A phenylalanine flanked by a valine stands out in a loop of the target, a bacterial HTH gntR-type domain-containing protein. Together with leucines from nearby helices, the pair forms a hydrophobic patch with a polar rim.

Target sequence: MHVNPDLDKPIFIQIAEQLEDSVFTGVFQEEMKIPSTNEISALLHINPHTVLKGMNLLVDGDIIYKRRGLGMFVKEGAVERIRQKRQSQFYSQYVQALIQEALKLRISKEEIMMLIERGYEDECNPD

Starting minibinder, 80 residues: MSRREEYEEAMRELVRMLREAGPSGELARKLFILQIDPLPGFRGKSPEEKERIAREILEKYKLSDEIRRQIERVIEILER

Predicted complex (target, then binder):
Amino acid sequence: MHVNPDLDKPIFIQIAEQLEDSVFTGVFQEEMKIPSTNEISALLHINPHTVLKGMNLLVDGDIIYKRRGLGMFVKEGAVERIRQKRQSQFYSQYVQALIQEALKLRISKEEIMMLIERGYEDECNPD
Amino acid sequence: MSRREEYEEAMRELVRMLREAGPSGELARKLFILQIDPLPGFRGKSPEEKERIAREILEKYKLSDEIRRQIERVIEILER
């Protein structure tokens, strides 16, 4: 039986990740007002308290901030903070796991380099 | 590549194109809806609803030809 890992992740974390992605990709630009808790709740049909929990994770991470009486805004420098966080986690989340699995499967370093090269080719030239 | 993966790629490219101009708050909200996947425990927007939103963007905003073609690609994926 295979379990989808995303099904076990609390909804408020998923909301935080989706909002973070929107900041990182530029949908919500730095210093831009983001949708309110109530607007996101209505858009996604999710309890406002759950949305607020997700937004508070971004406040704690210095990605968004509350401007009193005006709502929530993307903090200056947020995109760079997200990039740095993701870069610092890249080795432990992806490279280390790749190497550990490759060693178990007896895939050589040379073959891994070939697979990576193919992967970049596939993503950059999807046709 | 799955339809979902193809859609996510198309949306990333669309947002990349729009980043330089900076979407307005209303456009940003529409883009957010188009990007967000259904989350466990709630109902997101169906492909039909996302298609309607994408068509509203084409109708409401003055966009470069390149950006319009990318939105049309997003719509094409949603129709499949």

In the starting model, the binder's second helix lay across target V27, F28, L19 and L43, while the following loop reached target Q14, Q18 and L44. All structures and outcomes here are computed predictions, with no experiment behind them. Each design was made by swapping binder residues in the reference, meaning the best design so far, and was then compared with it.

## Design 1: F32M and I33Y

In the second helix, binder F32 rested against target L19 and F28, and I33 against target L43. Swapping both was predicted to impair binding. The model could not place this variant reliably, and neither swap could be blamed separately.

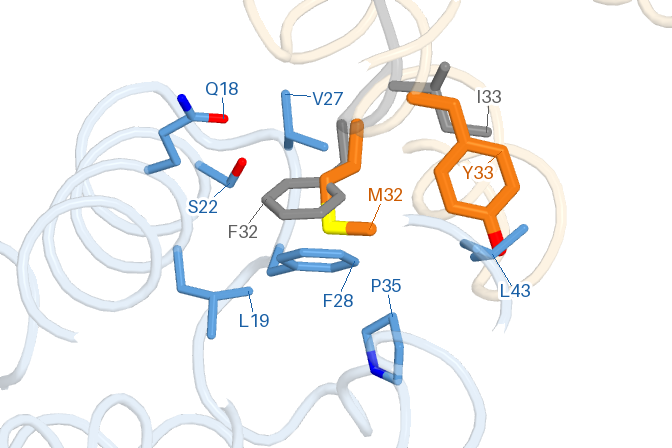
F32M and I33Y near target L19, F28 and L43, with old side chains in gray, new ones in orange and target residues in blue. Here and below, any dashes link polar atoms that lie close in one sampled model; the discussion ignores those that don't recur across predictions.

## Design 2: I36N

Binder I36, a loop residue touching target Q18 and L44, became a polar asparagine. Expected affinity stayed about the same, and the swap was not kept. N36 still met target Q18 but lost L44, suggesting that this hydrophobic contact contributed little.

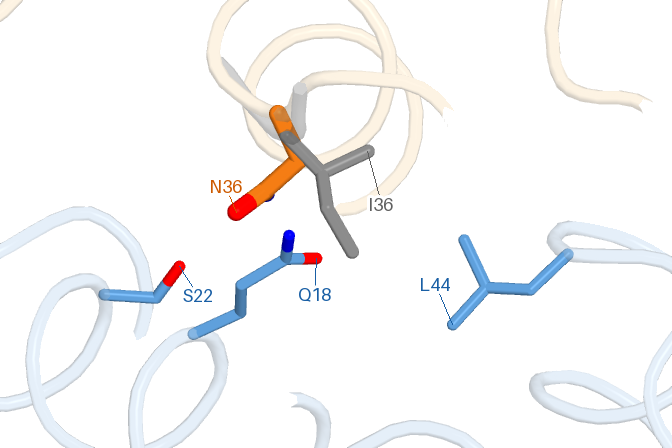
I36N beside target Q18, S22 and L44.

## Design 3: F32Y

This swap added a hydroxyl to the binder ring lying against target L19 and F28. The modelled interaction got weaker. No dependable binding arrangement emerged, perhaps because a hydroxyl is costly to bury among nonpolar side chains.

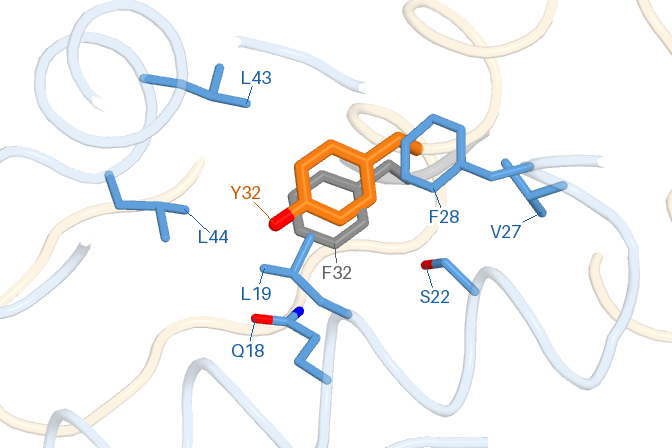
F32Y among target L19, V27, F28 and L43.

## Design 4: R19E

Binder R19, in the first helix, only grazed target T25, G26 and Q29. With its charge reversed, the design was less likely to bind, by the model. Its placement was uncertain, though repulsion from target E30 and E31, just along the chain, was a possible cause.

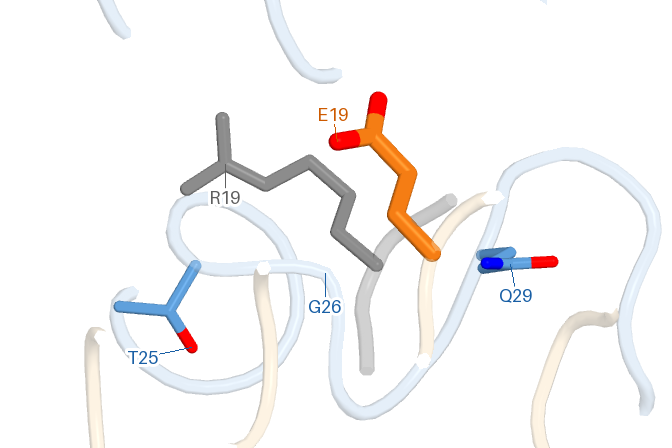
R19E near target T25, G26 and Q29.

## Design 5: I33M

Flexible methionine replaced the branched binder I33, which leaned on target L43. Predicted binding was essentially unchanged, so the reference stood. M33 kept that contact, and the backbone of binder D37 gained a hydrogen bond to target Q18. Either nonpolar side chain seemed adequate.

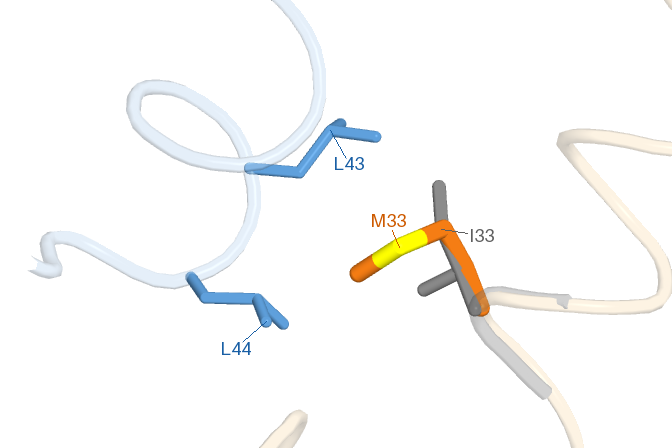
I33M next to target L43 and L44.

## Design 6: V15W

Binder V15, which sat against target T25 and V27 from the first helix, became tryptophan. The result was expected to be a weaker binder. The model found no convincing complex, plausibly because the indole was too large for a space that suited valine.

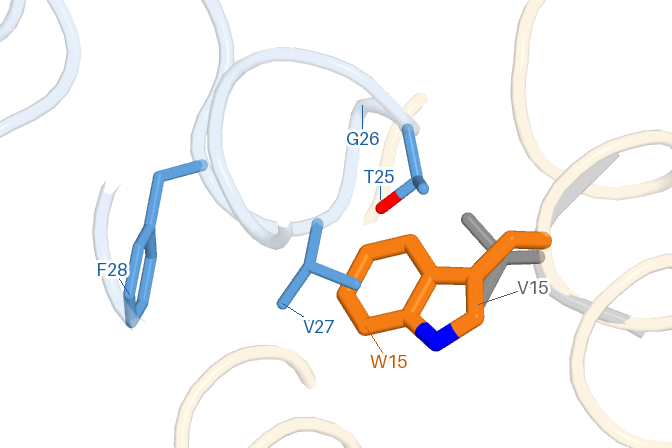
V15W laid onto the earlier design's pose, near target T25, G26, V27 and F28.

## Design 7: F32M

Here methionine replaced binder F32, the partner of target L19 and F28, with no other change. The swap was expected to reduce affinity. The binder's position became uncertain, suggesting that a flexible hydrophobic chain could not stand in for a broad, rigid ring.

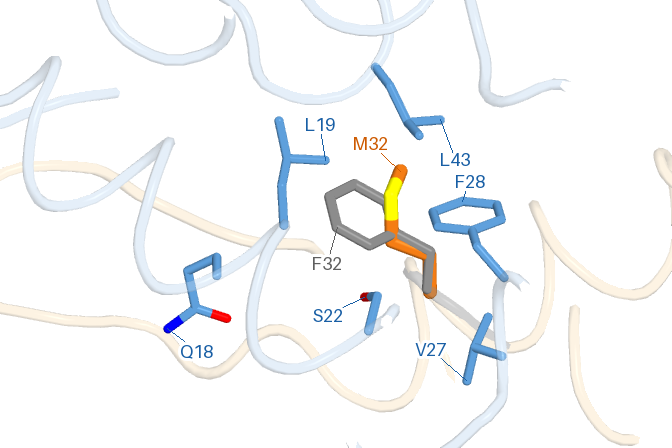
F32M among target L19, V27, F28 and L43.

## Design 8: F32L and P40R

Binder F32 contacted target L19 and F28, while P40, in the loop, contacted target L7. With leucine and arginine in their places, the modelled interaction weakened. There was no reliable structure to inspect, and losing either the aromatic ring or proline's backbone restraint could have been responsible.

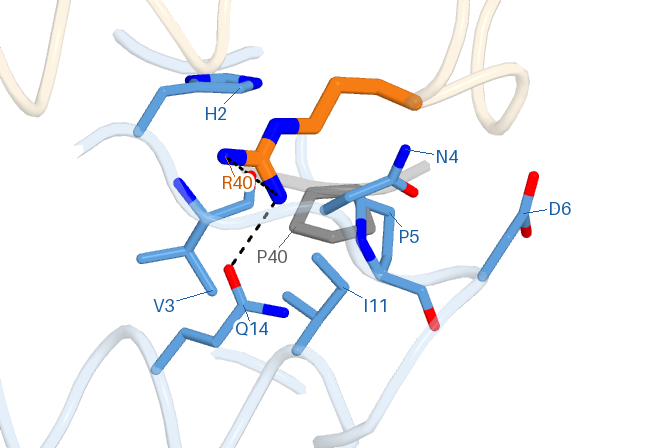
P40R near target N4, P5, D6 and Q14.

## Design 9: Q35L

At the end of the second helix, binder Q35 brushed target Q18, S22, T25 and V27. Leucine left the design about as likely to bind, by the model, and was not retained. It made only glancing contact with target Q18 and V27, probably too little for added hydrophobicity to matter.

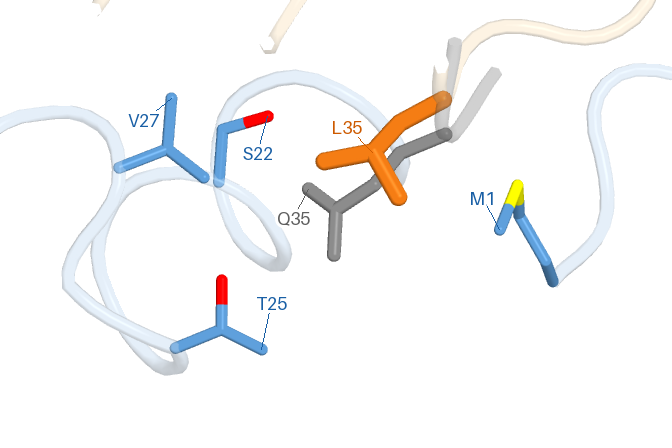
Q35L near target S22, T25 and V27.

## Design 10: F32R

Arginine took the place of binder F32 against target L19 and F28. This was predicted to impair binding. No trustworthy pose resulted, consistent with the cost of putting a charge into a hydrophobic patch.

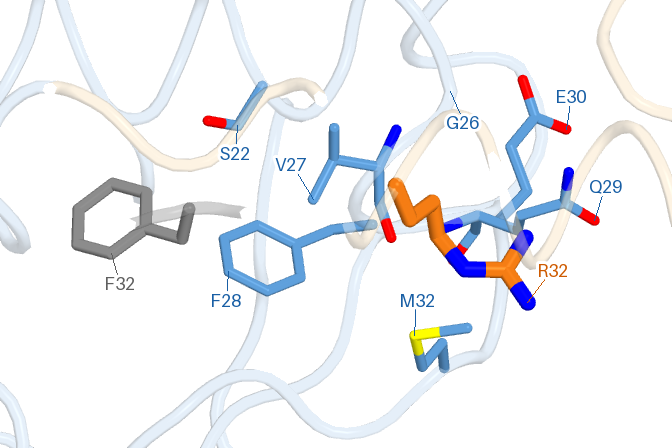
F32R laid onto the earlier design's pose, near target S22, V27, F28 and M32.

## Design 11: D37Y and K45Y

Two charged residues in the binder loop became tyrosines: D37, which skimmed target Q18, and K45, which skimmed target L43 and H45. The design was expected to be a stronger binder and became the reference.

Y45 formed a hydrogen bond to the backbone of target L43, while Y37 still only grazed Q18. Binder F32 gained contact with target L43 and binder F42 with target H45, although binder I36 lost target Q18. The loop may have been better seated, but the credit could not be divided between the swaps.

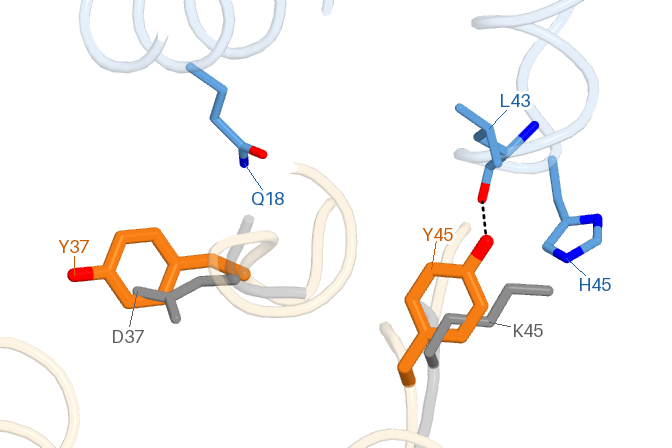
D37Y and K45Y with target Q18, L43 and H45.

## Design 12: L39Q and Y45Q

In the reference loop, binder L39 touched target Q14 and I46, and Y45 bonded to the target L43 backbone. Glutamine at both positions made little difference to predicted affinity and was not adopted.

The binder shifted, bringing Q39 against target H2 and V3 and leaving Q45 scarcely touching target L43. Binder F42 lost target H45, but binder F32 and I36 gained target Q18, and binder Q35 hydrogen-bonded to target S22. These gains may have offset the losses.

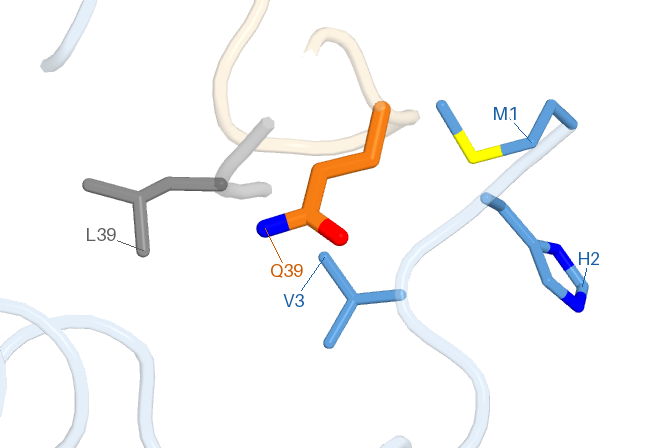
L39Q near target M1, H2 and V3, with the old binder laid onto the new pose.

## Design 13: E9R

Binder E9, in the first helix, had no consistent contact with the target. Reversing its charge was predicted to improve binding, and the swap was carried forward. R9 formed a salt bridge with target E123, so a positive charge probably suited the target's acidic C-terminal stretch better.

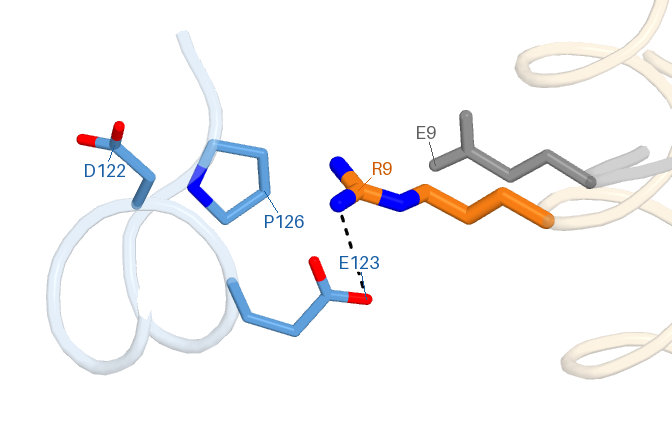
E9R near target D122, E123 and P126.

## Design 14: G25E

Near the start of the second helix, binder G25 hardly reached target M32. With glutamate there, the modelled interaction got much stronger, making this design the reference.

E25 lay against target M32 and K33, and binder R19 settled against target G26. The side chain probably filled space that glycine left empty. It may also have steadied the helix and complemented the lysine's charge, although no salt bridge was seen.

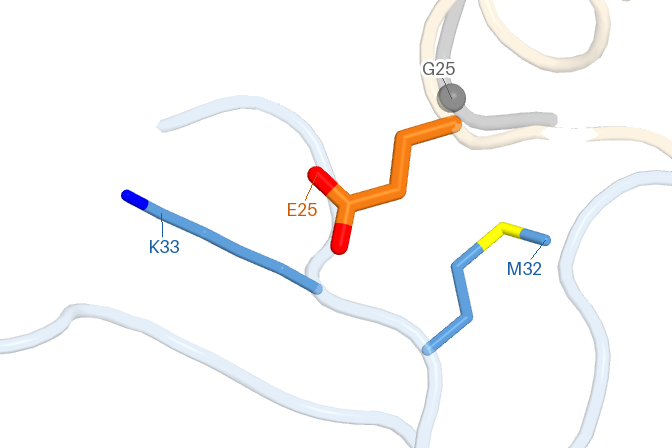
G25E beside target M32 and K33.

## Design 15: V15L and K30A

Binder V15 nestled against target T25 and V27, whereas K30, in the second helix, had no lasting target contact. Swapping them for leucine and alanine was expected to reduce affinity sharply.

L15 kept the same partners and A30 had none, but the binder moved. Its Q35 gained a hydrogen bond to target S22 and its F42 met target Q14, while its R19 lost target G26. Crowding at position 15 would agree with V15W, though an effect of K30A could not be excluded.

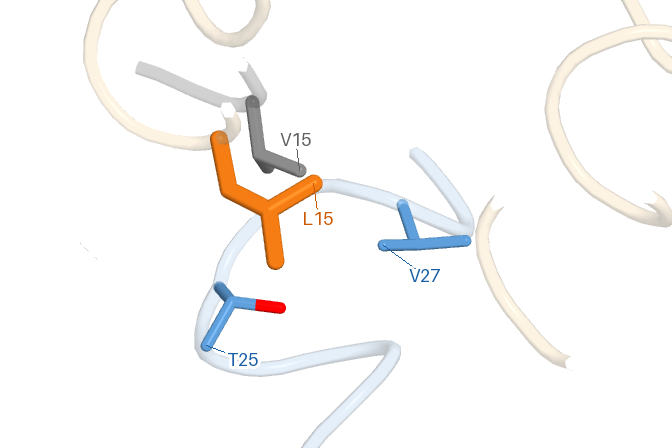
V15L against target T25 and V27.

## Design 16: E25D and L39Y

Binder E25, lying along target M32 and K33, was shortened, and L39, against target Q14, was enlarged. By the model, this design was far less likely to bind.

D25 only brushed its former partners, and Y39 grazed target V3 and P5. A new hydrogen bond from binder R4 to target H2 and packing of binder Y45 against target L43 did not compensate. Aspartate may have lacked the reach, but either swap could have caused the drop.

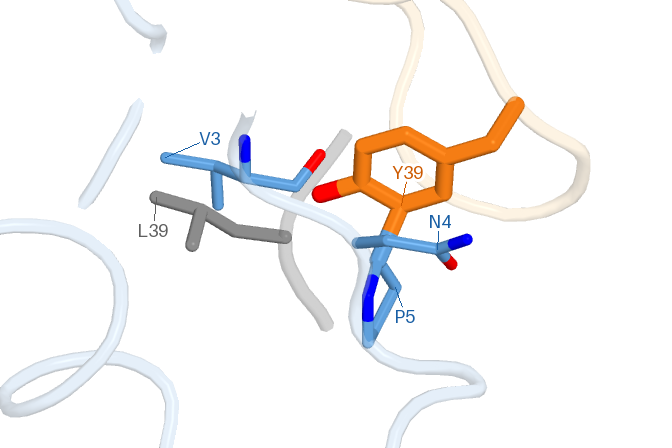
L39Y near target V3, N4 and P5, with the old binder laid onto the new pose.

## Design 17: Q35M

Methionine replaced binder Q35, now in light contact with target T25 and V27. The modelled interaction held about level, and the reference stayed. M35 just reached target Q18 and V27, and binder R19 lost target G26. As with leucine, a nonpolar side chain apparently found little to grip.

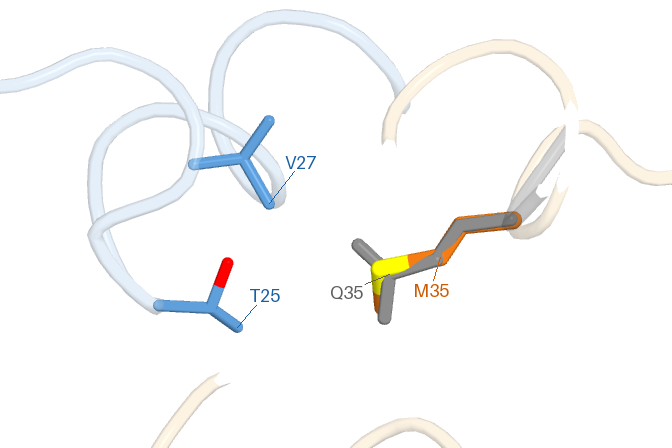
Q35M near target T25 and V27.

## Design 18: Y45W

Binder Y45, hydrogen-bonded to the backbone of target L43, became tryptophan. A weaker binder was expected. W45 pressed against target L43 and L44 without that bond. Since glutamine had also lost the bond in a tolerated double swap, the indole's bulk may have been part of the problem.

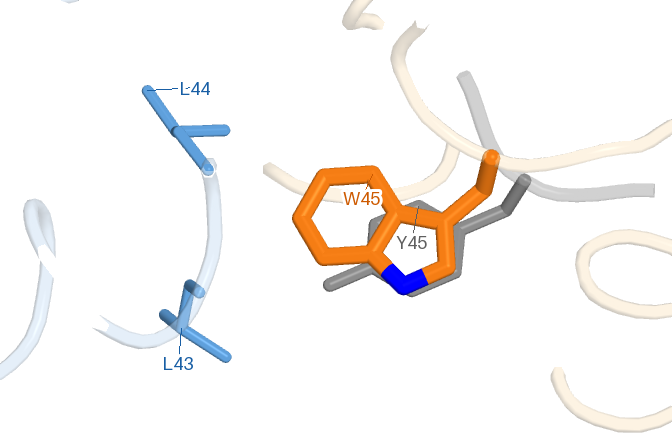
Y45W beside target L43 and L44.

## Design 19: F32Y and L39S

Binder F32 sat among target L19, F28 and L43, and L39 touched target Q14. Together, these swaps were predicted to impair binding severely.

Y32 kept the same neighbours, and S39 hydrogen-bonded to target Q14. Binder Y45 traded its hydrogen bond to target L43 for packing. A buried hydroxyl would fit the result for F32Y alone, although L39S may have added to the loss.

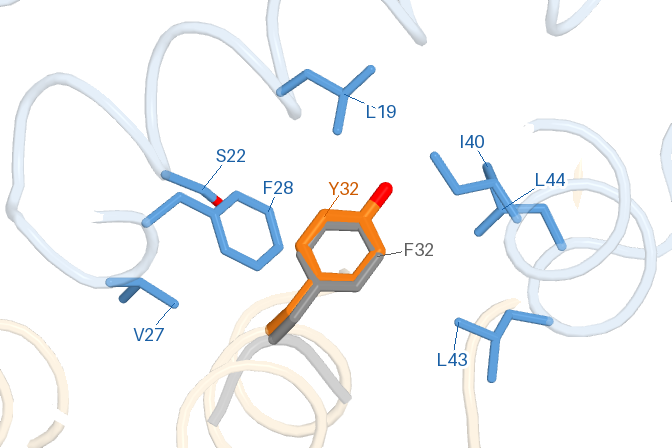
F32Y among target L19, F28, I40 and L43.

## What the predictions favored

The best design was design 14, carrying E9R, G25E, D37Y and K45Y. It was expected to be a far stronger binder than the start, and its interface was modelled with confidence.

Final sequence: MSRREEYERAMRELVRMLREAGPSEELARKLFILQIYPLPGFRGYSPEEKERIAREILEKYKLSDEIRRQIERVIEILER

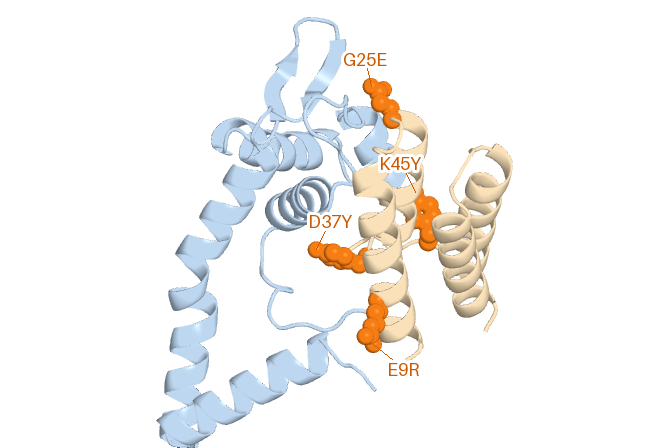
The final complex, with the target in pale blue, the binder in pale orange and the side chains changed from the start as orange spheres.

At the centre, the predictions favored phenylalanine at binder position 32, against target L19, F28 and L43. Methionine, tyrosine and arginine each fared worse alone, as did leucine in a double swap. Binder A28, L31, I33 and F42 extended the nonpolar surface, and position 15 appeared to need a compact side chain such as valine against target T25 and V27.

Around the rim, the model preferred glutamate at binder position 25, reaching target M32 and K33, and arginine over glutamate at positions 9 and 19, although the R9 salt bridge was not among the final contacts. Binder R29, never varied, paired with target E39. In the binder loop, tyrosines at 37 and 45 were favored as a pair, ending with hydrogen bonds to target Q18 and the L43 backbone, respectively.

Binder positions 33, 35 and 36 tolerated the single swaps tried, while L39 was never changed alone. The predictions argued against replacing F32, enlarging V15, making position 19 acidic or putting tryptophan at 45, and, less certainly, against shortening E25.